# Tuning a minibinder against an AsnC/Lrp domain protein

The target is a transcription regulator AsnC/Lrp ligand binding domain-containing protein from Nitrososphaerota.

Target sequence: MGWKLPYVMINCEMGSESSVIDKLKPIECVKEVTGVFGNYDVLVKIQSAKVDEIKHTITTRIRSLDKIRCTTTLICSN

Starting binder sequence: PVLKLEVDLKNQKLTKLYSEILDPSEGSDNIIYVDVDTYKASIEQTGEKNYEVVAERIGDRLYVDVYEIN

Predicted structure:
């Protein structure tokens, strides 16, 4: 089973970071959610062995949340 | 580079993030793929800007840089 290291970097509307974090935590594939400093506001670690599942989670559960402006995802795999 | 990432492959953790926001248009979604064995990297993007991704591995640390190209 190959490993994947998916991180989603999220930019959200100013002042909405804790609301976004609270809504991300209960998503089943989401392993960690942390606030970050810099141009992105929230970092999400997804636990999944399949890119299709990662992309589905991003599009249907993460990006569907209000107050998310844009995302950048890193997938490292072998 | 507009984005610089460092990944600890042994512990599977993102250890450094320096980034301008890639394609700050609202609704943009970018996916950076890196093969840790071959260092081949690519980006799948929804915006009109063009990016090039360069990856390098030194030991258990992976370095990923993203450059804007026009």
């Amino acid at each position: 089973m190959g490993w994947k290291l998916p991180y989603v970097m999220i930019n959200c509307e100013m002042g909405s970071e804790s609301s976004v974090i609270d809504k991300l935590k209960p998503i089943e594939c989401v392993k960690e959610v942390t606030g970050v400093f810099g141009n992105y506001d929230v970092l999400v670690k997804i636990q999944s062995a399949k890119v299709d599942e990662i992309k589905h989670t991003i599009t249907t559960r993460i990006r569907s949340l209000d107050k998310i402006r844009c995302t950048t995802t890193l997938i490292c795999s072998n | 580079p507009v984005l610089k990432l460092e990944v600890d492959l042994k512990n599977q953790k993102l250890t450094k993030l320096y980034s301008e926001i890639l394609d700050p248009s609202e609704g943009s979604d970018n996916i950076i793929y890196v093969d840790v064995d071959t260092y081949k990297a690519s980006i799948e993007q929804t915006g009109e800007k063009n990016y090039e991704v360069v990856a390098e591995r030194i030991g258990d640390r992976l370095y990923v840089d993203v450059y804007e190209i026009n």

Every structure and binding effect described here is predicted by computation rather than measured.

## Mutant 1

Pro24Tyr/Ser25Ile/Val34Leu gives weaker predicted binding than the starting design, which remains the current lead. The two loop positions scarcely reach the target before or after. Binder residue 34 lies on strand 3, which pairs backbone to backbone with a target strand, and leucine keeps that pairing while reaching target Cys76. Elsewhere, hydrogen bonds to target Lys45 and Tyr40 disappear, so the swaps may shift how the binder sits.

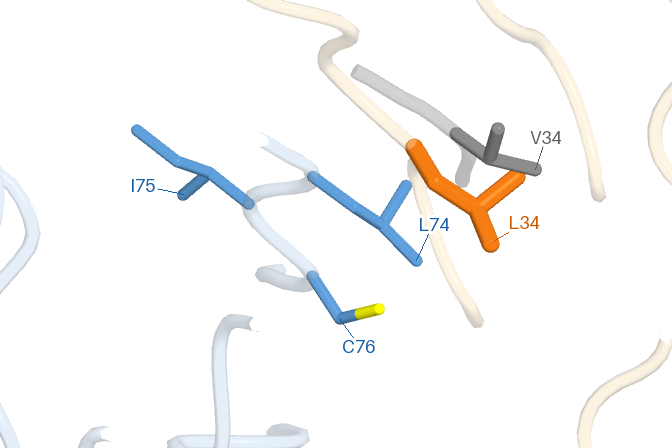
Val34Leu, with the old side chain in gray, the new one in orange, and target Leu74, Ile75 and Cys76 in blue. The close-ups each come from a single predicted structure, whose polar contacts are dashed; the text goes by what most predictions agree on, which may be fewer bonds.

## Mutant 2

Glu26Lys leaves predicted binding about the same. The binder's loop glutamate rests against target Arg69, close to the like charge of target Glu13. Lysine removes that repulsion and hydrogen-bonds to the backbone of target Asp66, but gives up Arg69, apparently an even trade.

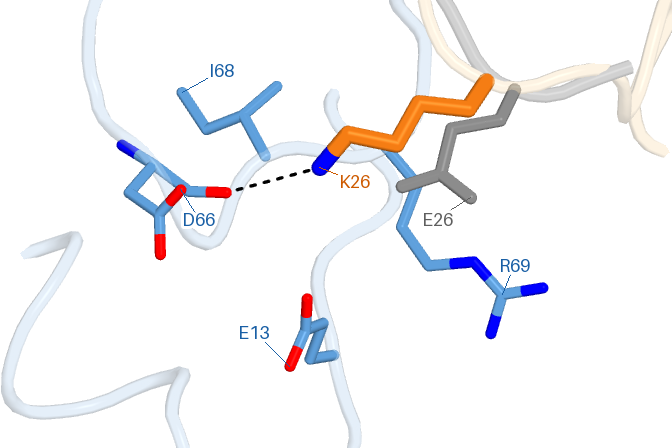
Glu26Lys with target Glu13, Asp66, Ile68 and Arg69.

## Mutant 3

Leu22Ser/Val34Leu/Glu44Met brings a large predicted loss. Binder residue 22 loses its backbone hydrogen bond to target Tyr40, and its loop neighbor Ile21 comes away from target Asn11 and Asn39. On binder strand 4, methionine cannot replace the salt bridge to target Lys55. Leucine at 34 again adds packing in a poorer design, though no single swap can take the blame.

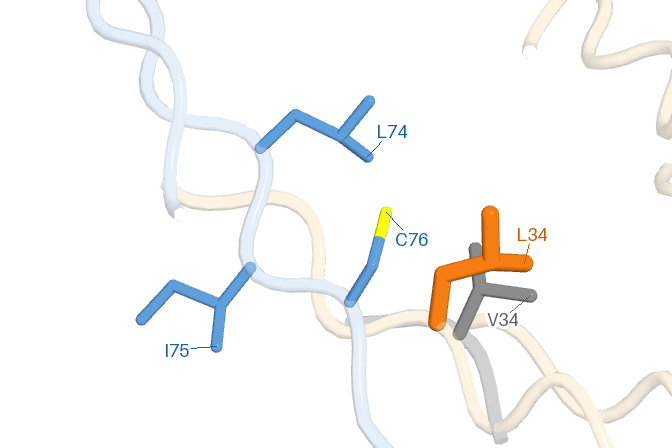
Val34Leu beside target Leu74, Ile75 and Cys76.

## Mutant 4

With Lys10Asp/Gln12Pro/Val36Ile, expected affinity hardly moves. Proline on binder strand 2 exchanges a hydrogen bond to target Lys45 for contact with target Trp3. In the loop after strand 3, isoleucine holds target Trp3 and Cys76 but releases Ser77 and Asn78, which suggests a forgiving edge. Binder position 10 makes no lasting contact either way.

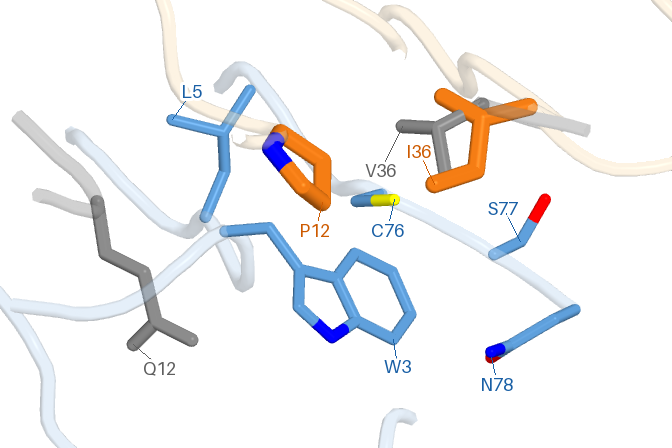
Val36Ile and Gln12Pro with target Trp3, Leu5, Cys76, Ser77 and Asn78.

## Mutant 5

Lys13Ala/Ser25Tyr/Ile31Trp performs on a par with the current lead in silico. The first two positions only graze the target. Tryptophan on strand 3 keeps the contacts with target Lys55, Thr73 and Ile75 and extends to Ile58 and Thr59. There is room for a big ring, but binder Glu44 loses its salt bridge, perhaps offsetting the extra packing.

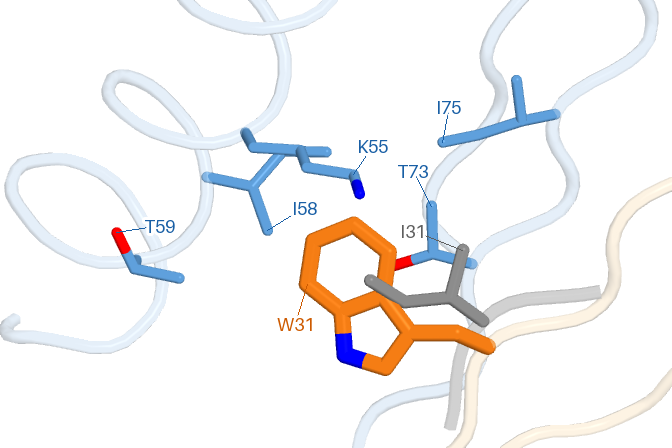
Ile31Trp among target Lys55, Ile58, Thr59, Thr73 and Ile75.

## Mutant 6

Leu17Phe/Asp29Gln/Val36Phe makes no appreciable difference to predicted binding. Binder residue 17 still covers target Met9, while residue 29 stays against target Arg63 without its hydrogen bond to target Thr71. The ring at binder position 36 meets target Lys4 and Leu5 in place of Trp3, so the added bulk mostly seems to redistribute contacts.

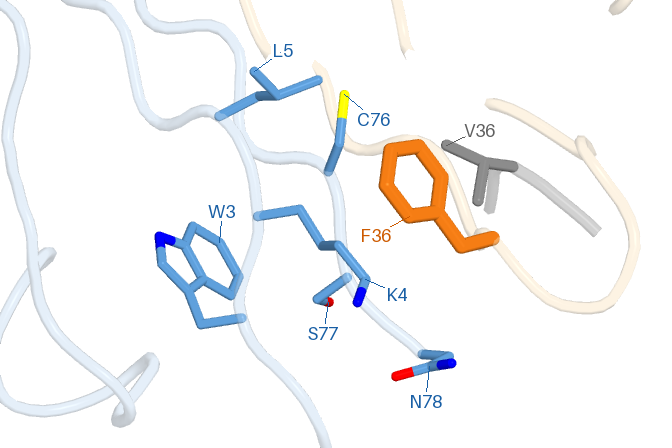
Val36Phe with target Trp3, Lys4, Leu5 and Cys76 through Asn78.

## Mutant 7

Leu5Tyr/Ser28Tyr/Asp37His is expected to reduce affinity. The binder's Leu5, on strand 1, sits on the nonpolar side chains of target Met9 and Leu74. Tyrosine lies against target Thr72 instead, and binder Leu17 also leaves Met9. Disturbing this hydrophobic patch is a plausible cause, since binder Tyr28 keeps its backbone pairing and adds target Cys70, while position 37 stays peripheral.

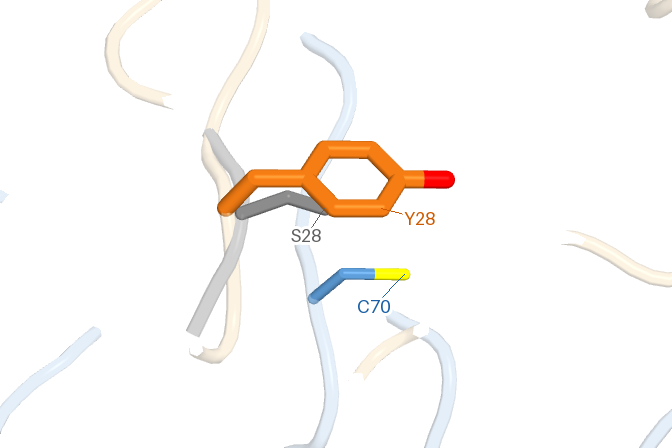
Ser28Tyr next to target Cys70.

## Mutant 8

For Thr15Gly/Glu20Lys/Val36Ile, the prediction is essentially unchanged. The two strand 2 positions have little or no contact with the target, and isoleucine this time reproduces all of valine's contacts. A few interactions lapse elsewhere, including binder Asn30 against target Thr72, at no evident cost.

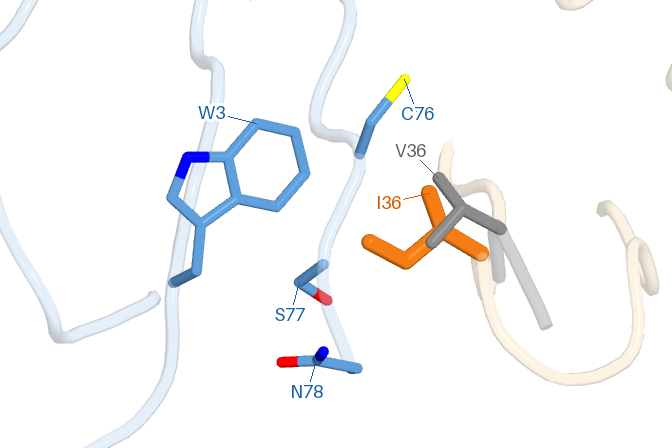
Val36Ile with target Trp3, Cys76, Ser77 and Asn78.

## Mutant 9

Glu20Gln/Glu26Gln/Val36Ser comes out level with the current lead in silico. Binder position 20 stays marginal, and neutralizing 26 relieves the repulsion from target Glu13 while loosening contact with target Arg69. Serine keeps the backbone bond to target Ser77 but loses Trp3 and Cys76, so hydrophobic packing from binder position 36 looks dispensable.

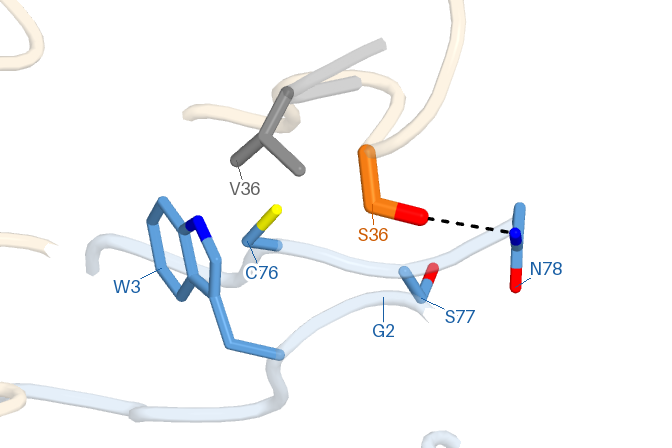
Val36Ser with target Gly2, Trp3 and Cys76 through Asn78.

## Mutant 10

Gln12Glu/Leu17Asp/Asp29Tyr yields neither a predicted gain nor a loss. The new glutamate forms a salt bridge with target Lys45 and hydrogen bonds with target Trp3 and Tyr7. Aspartate, a poor partner for methionine, abandons target Met9, which binder Leu14 now reaches. Tyrosine trades the bond to target Thr71 for packing against target Thr59. These effects may cancel, and the starting design is still the current lead.

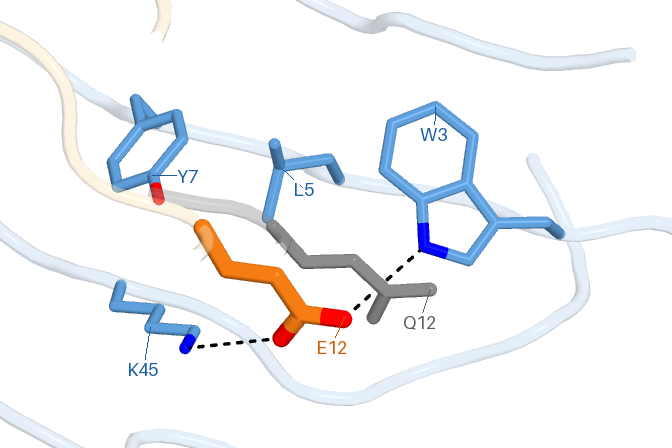
Gln12Glu with target Trp3, Leu5, Tyr7 and Lys45.

## Mutant 11

Leu9Met/Ile21Val/Thr46Asn outperforms the current lead in silico, and all three loop swaps carry forward. Binder residue 9 still touches target Trp3, the smaller valine still fits against target Asn11, Asn39 and Tyr40, and binder residue 46 stays off the interface. Packing against target Tyr40 passes from binder Ser19 to Leu17. Such modest differences do not really explain the improvement.

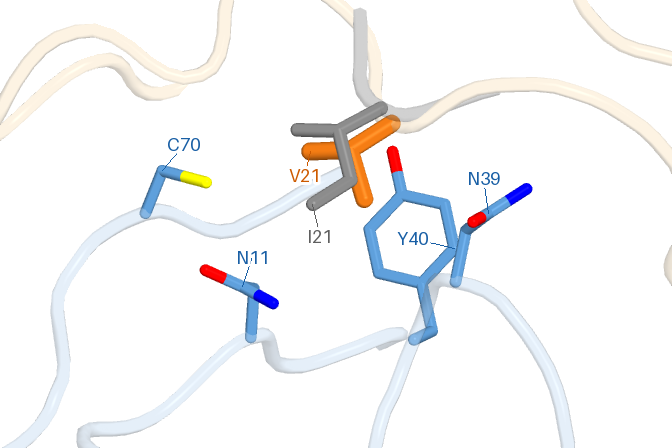
Ile21Val with target Asn11, Asn39, Tyr40 and Cys70.

## Mutant 12

With Leu17Ile/Glu26Pro/Asp35Asn, predicted binding is far weaker, and no reliable bound arrangement emerges. In the current lead, binder Leu17 contacts target Met9 and Tyr40, binder Glu26 now forms a salt bridge with target Arg69, and binder Asp35 is peripheral. Because lysine and glutamine are tolerated at 26 in the starting design, I suspect proline's backbone constraint more than the lost charge, though the swaps are not separated.

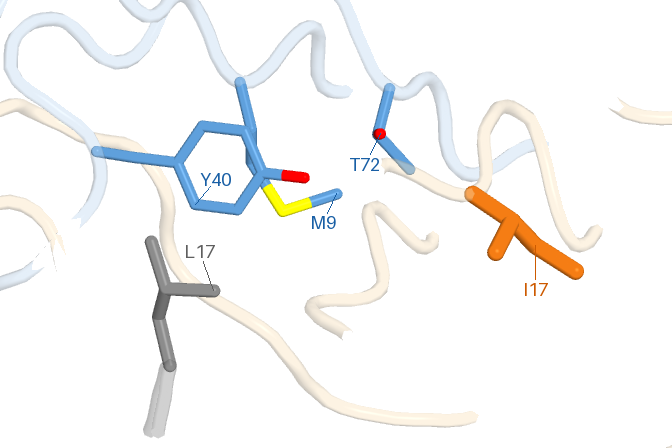
Leu17Ile, laid onto the earlier design's pose, with target Met9, Tyr40 and Thr72.

## Mutant 13

Leu17Val has little effect on expected affinity and is not kept. The shorter side chain on strand 2 still reaches target Met9 and Tyr40. Since a beta-branched residue fits here, isoleucine becomes a less likely cause of the previous result.

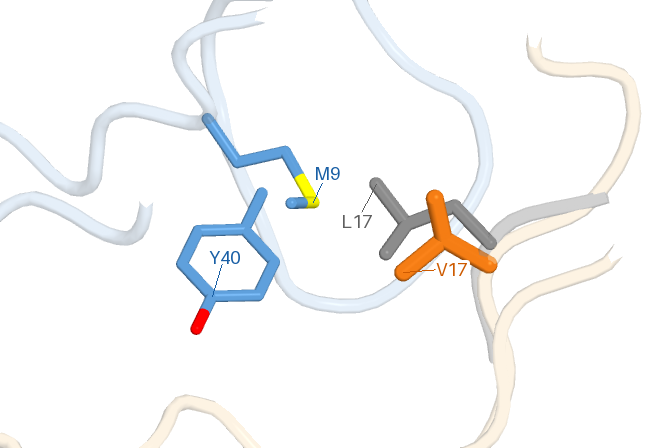
Leu17Val against target Met9 and Tyr40.

## Mutant 14

Ile31Leu/Ile32Asn/Asp37Thr underperforms badly in silico, leaving the complex too uncertain to read contacts from. In the current lead, both isoleucines occupy the middle of strand 3: Ile31 meets target Lys55, Thr73 and Ile75, while Ile32 pairs with the target backbone and covers target Leu74. Putting a polar amide against that leucine seems the likeliest problem, as the swap at 31 is conservative and 37 lies at the rim.

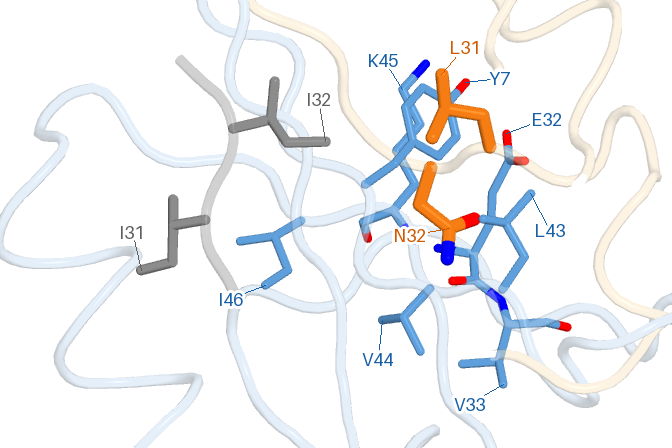
Ile32Asn and Ile31Leu, laid onto the earlier design's pose, with target Tyr7, Glu32, Val33 and Leu43 through Ile46.

## Mutant 15

Ser28Gly/Asn30Met/Glu44Asp produces a predicted loss. With glycine, the loop entering strand 3 loses backbone hydrogen bonds to target Arg63 and Thr71, possibly through added flexibility. Aspartate appears too short to bridge to target Lys55. Methionine preserves the strand pairing and leans on target Thr72, making it the least obvious suspect.

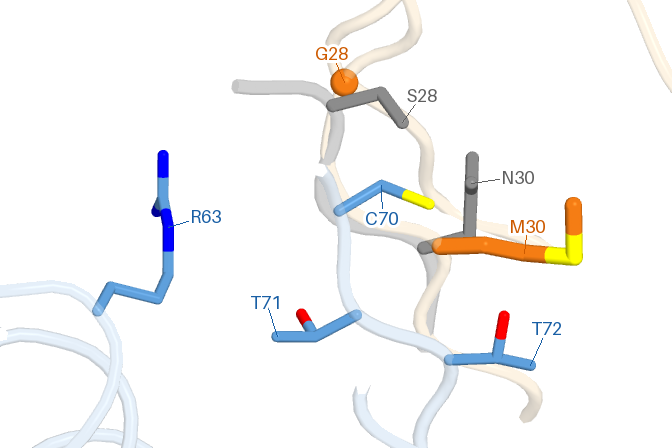
Asn30Met and Ser28Gly with target Arg63, Cys70, Thr71 and Thr72.

## Mutant 16

Lys16Leu is expected to enhance affinity, and this mutant becomes the current lead. The lysine on strand 2 has no stable partner on the target, whereas leucine settles against target Met9 and Tyr40. Binder Leu14 and Ser19 join in on Met9 and Tyr40 respectively, although some contacts with target Trp3 and Leu74 go. This swap stands alone and earns the credit, probably by burying more of the hydrophobic patch.

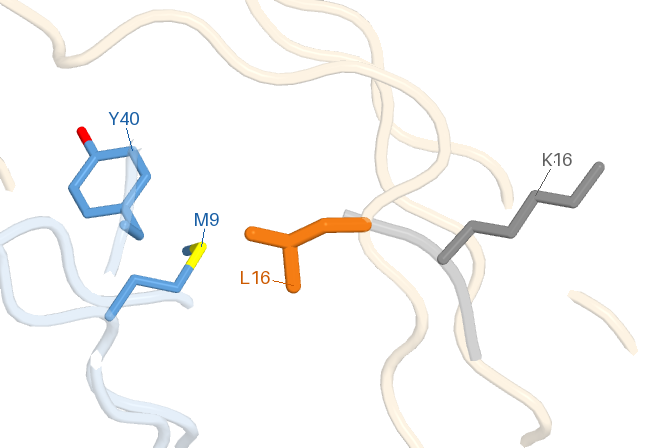
Lys16Leu against target Met9 and Tyr40.

## Mutant 17

Leu16Ile/Glu20Gln/Val21Pro roughly ties with the current lead in predicted binding and is not adopted. Isoleucine retains target Met9 and Tyr40, consistent with nonpolar character mattering more than exact shape. Proline sheds most of valine's packing, and nearby binder backbone bonds to target Tyr40 and Arg63 vanish. A new backbone hydrogen bond from binder Gln20 to target Asn39 may partly compensate.

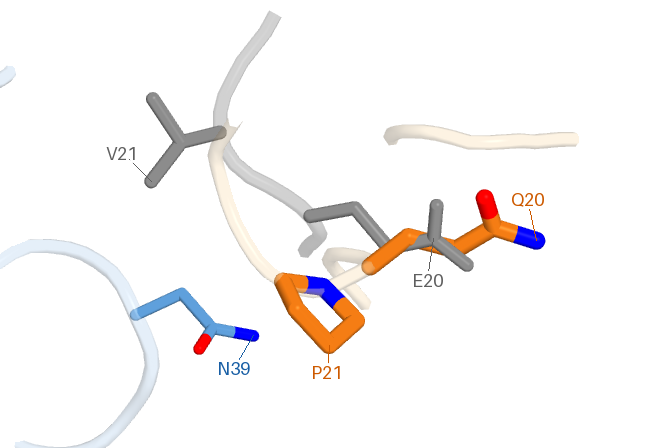
Val21Pro and Glu20Gln near target Asn39, with the old binder laid onto the new pose.

## Mutant 18

Leu14Met/Ile31Gln/Tyr33Ile is expected to reduce affinity sharply. On strand 3, glutamine keeps only target Thr73, losing Lys55 and Ile75, and isoleucine at 33 merely brushes Ile75. On strand 2, methionine stays with target Tyr7 but leaves Met9 and Leu43 for Leu74 and Cys76. Uncovering target Ile75 and rearranging the patch around Met9 could both contribute.

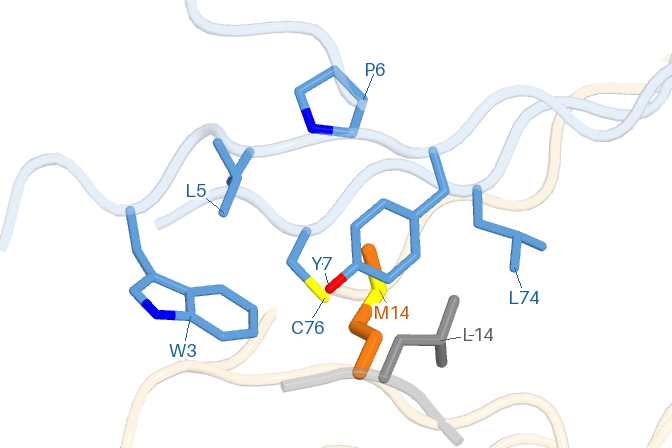
Leu14Met near target Trp3, Leu5, Tyr7, Leu74 and Cys76, with the old binder laid onto the new pose.

## Mutant 19

With Met9Leu/Ser25Arg/Tyr39Asn, predicted binding is stronger, and the swaps are kept. Binder position 9 returns to leucine and only skims target Trp3 and Leu5. The loop arginine has just glancing contact with target Arg69 and Cys70, and binder residue 39, on strand 4, stays out of the interface. The contacts offer no clear reason for the gain.

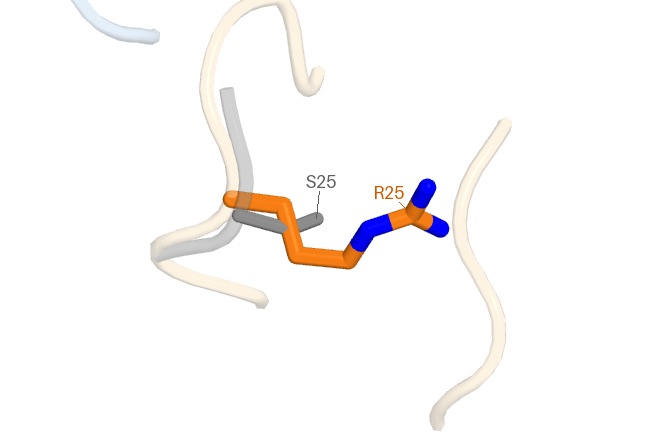
Ser25Arg, with no target residue close enough to be drawn.

## The resulting design

Mutant 19 is the best overall, with much stronger predicted binding than the start. Its net swaps are Lys16Leu/Ile21Val/Ser25Arg/Tyr39Asn/Thr46Asn.

Final binder sequence: PVLKLEVDLKNQKLTLLYSEVLDPREGSDNIIYVDVDTNKASIEQNGEKNYEVVAERIGDRLYVDVYEIN

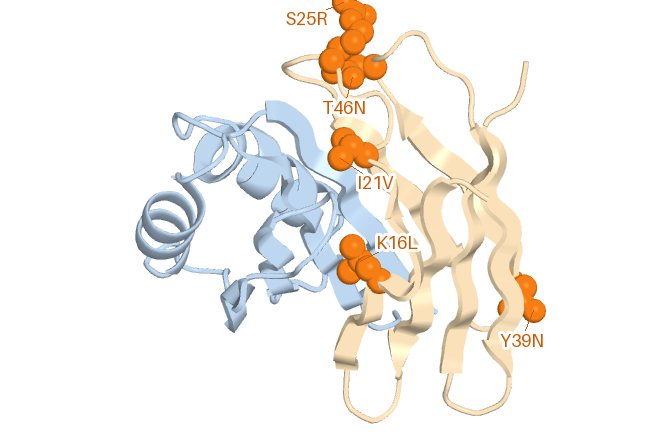
The final complex, with the target in pale blue, the binder in pale orange and side chains that differ from the start as orange spheres.

## What the predictions favor

The predictions favor a binder that extends the target's sheet, with the backbone of binder residues 27 to 36 pairing along target Arg69 to Ser77. Nonpolar side chains accompany that pairing: binder Ile32 over target Leu74, and binder Ile31 and Tyr33 over target Ile75. Position 31 accepts tryptophan, but mutants with a polar amide at 31 or 32 show large predicted losses.

They also favor hydrophobic cover for target Met9, Tyr40 and their neighbors, supplied by binder leucines 5, 14 and 16 together with Val21. An aliphatic residue at 16 is the best-supported choice, being the only predicted gain traced to one swap. Binder positions 12, 17, 20, 29 and 36 accept varied chemistry with little predicted change.

The remaining cautions all come from combined swaps and are less certain. In the binder, the predictions lean toward keeping Val34 and the Glu44 salt bridge to target Lys55, although that bridge can lapse without a net penalty. They lean against tyrosine at 5, serine at 22, and proline at 26 or glycine at 28 in the loop that leads into the paired strand.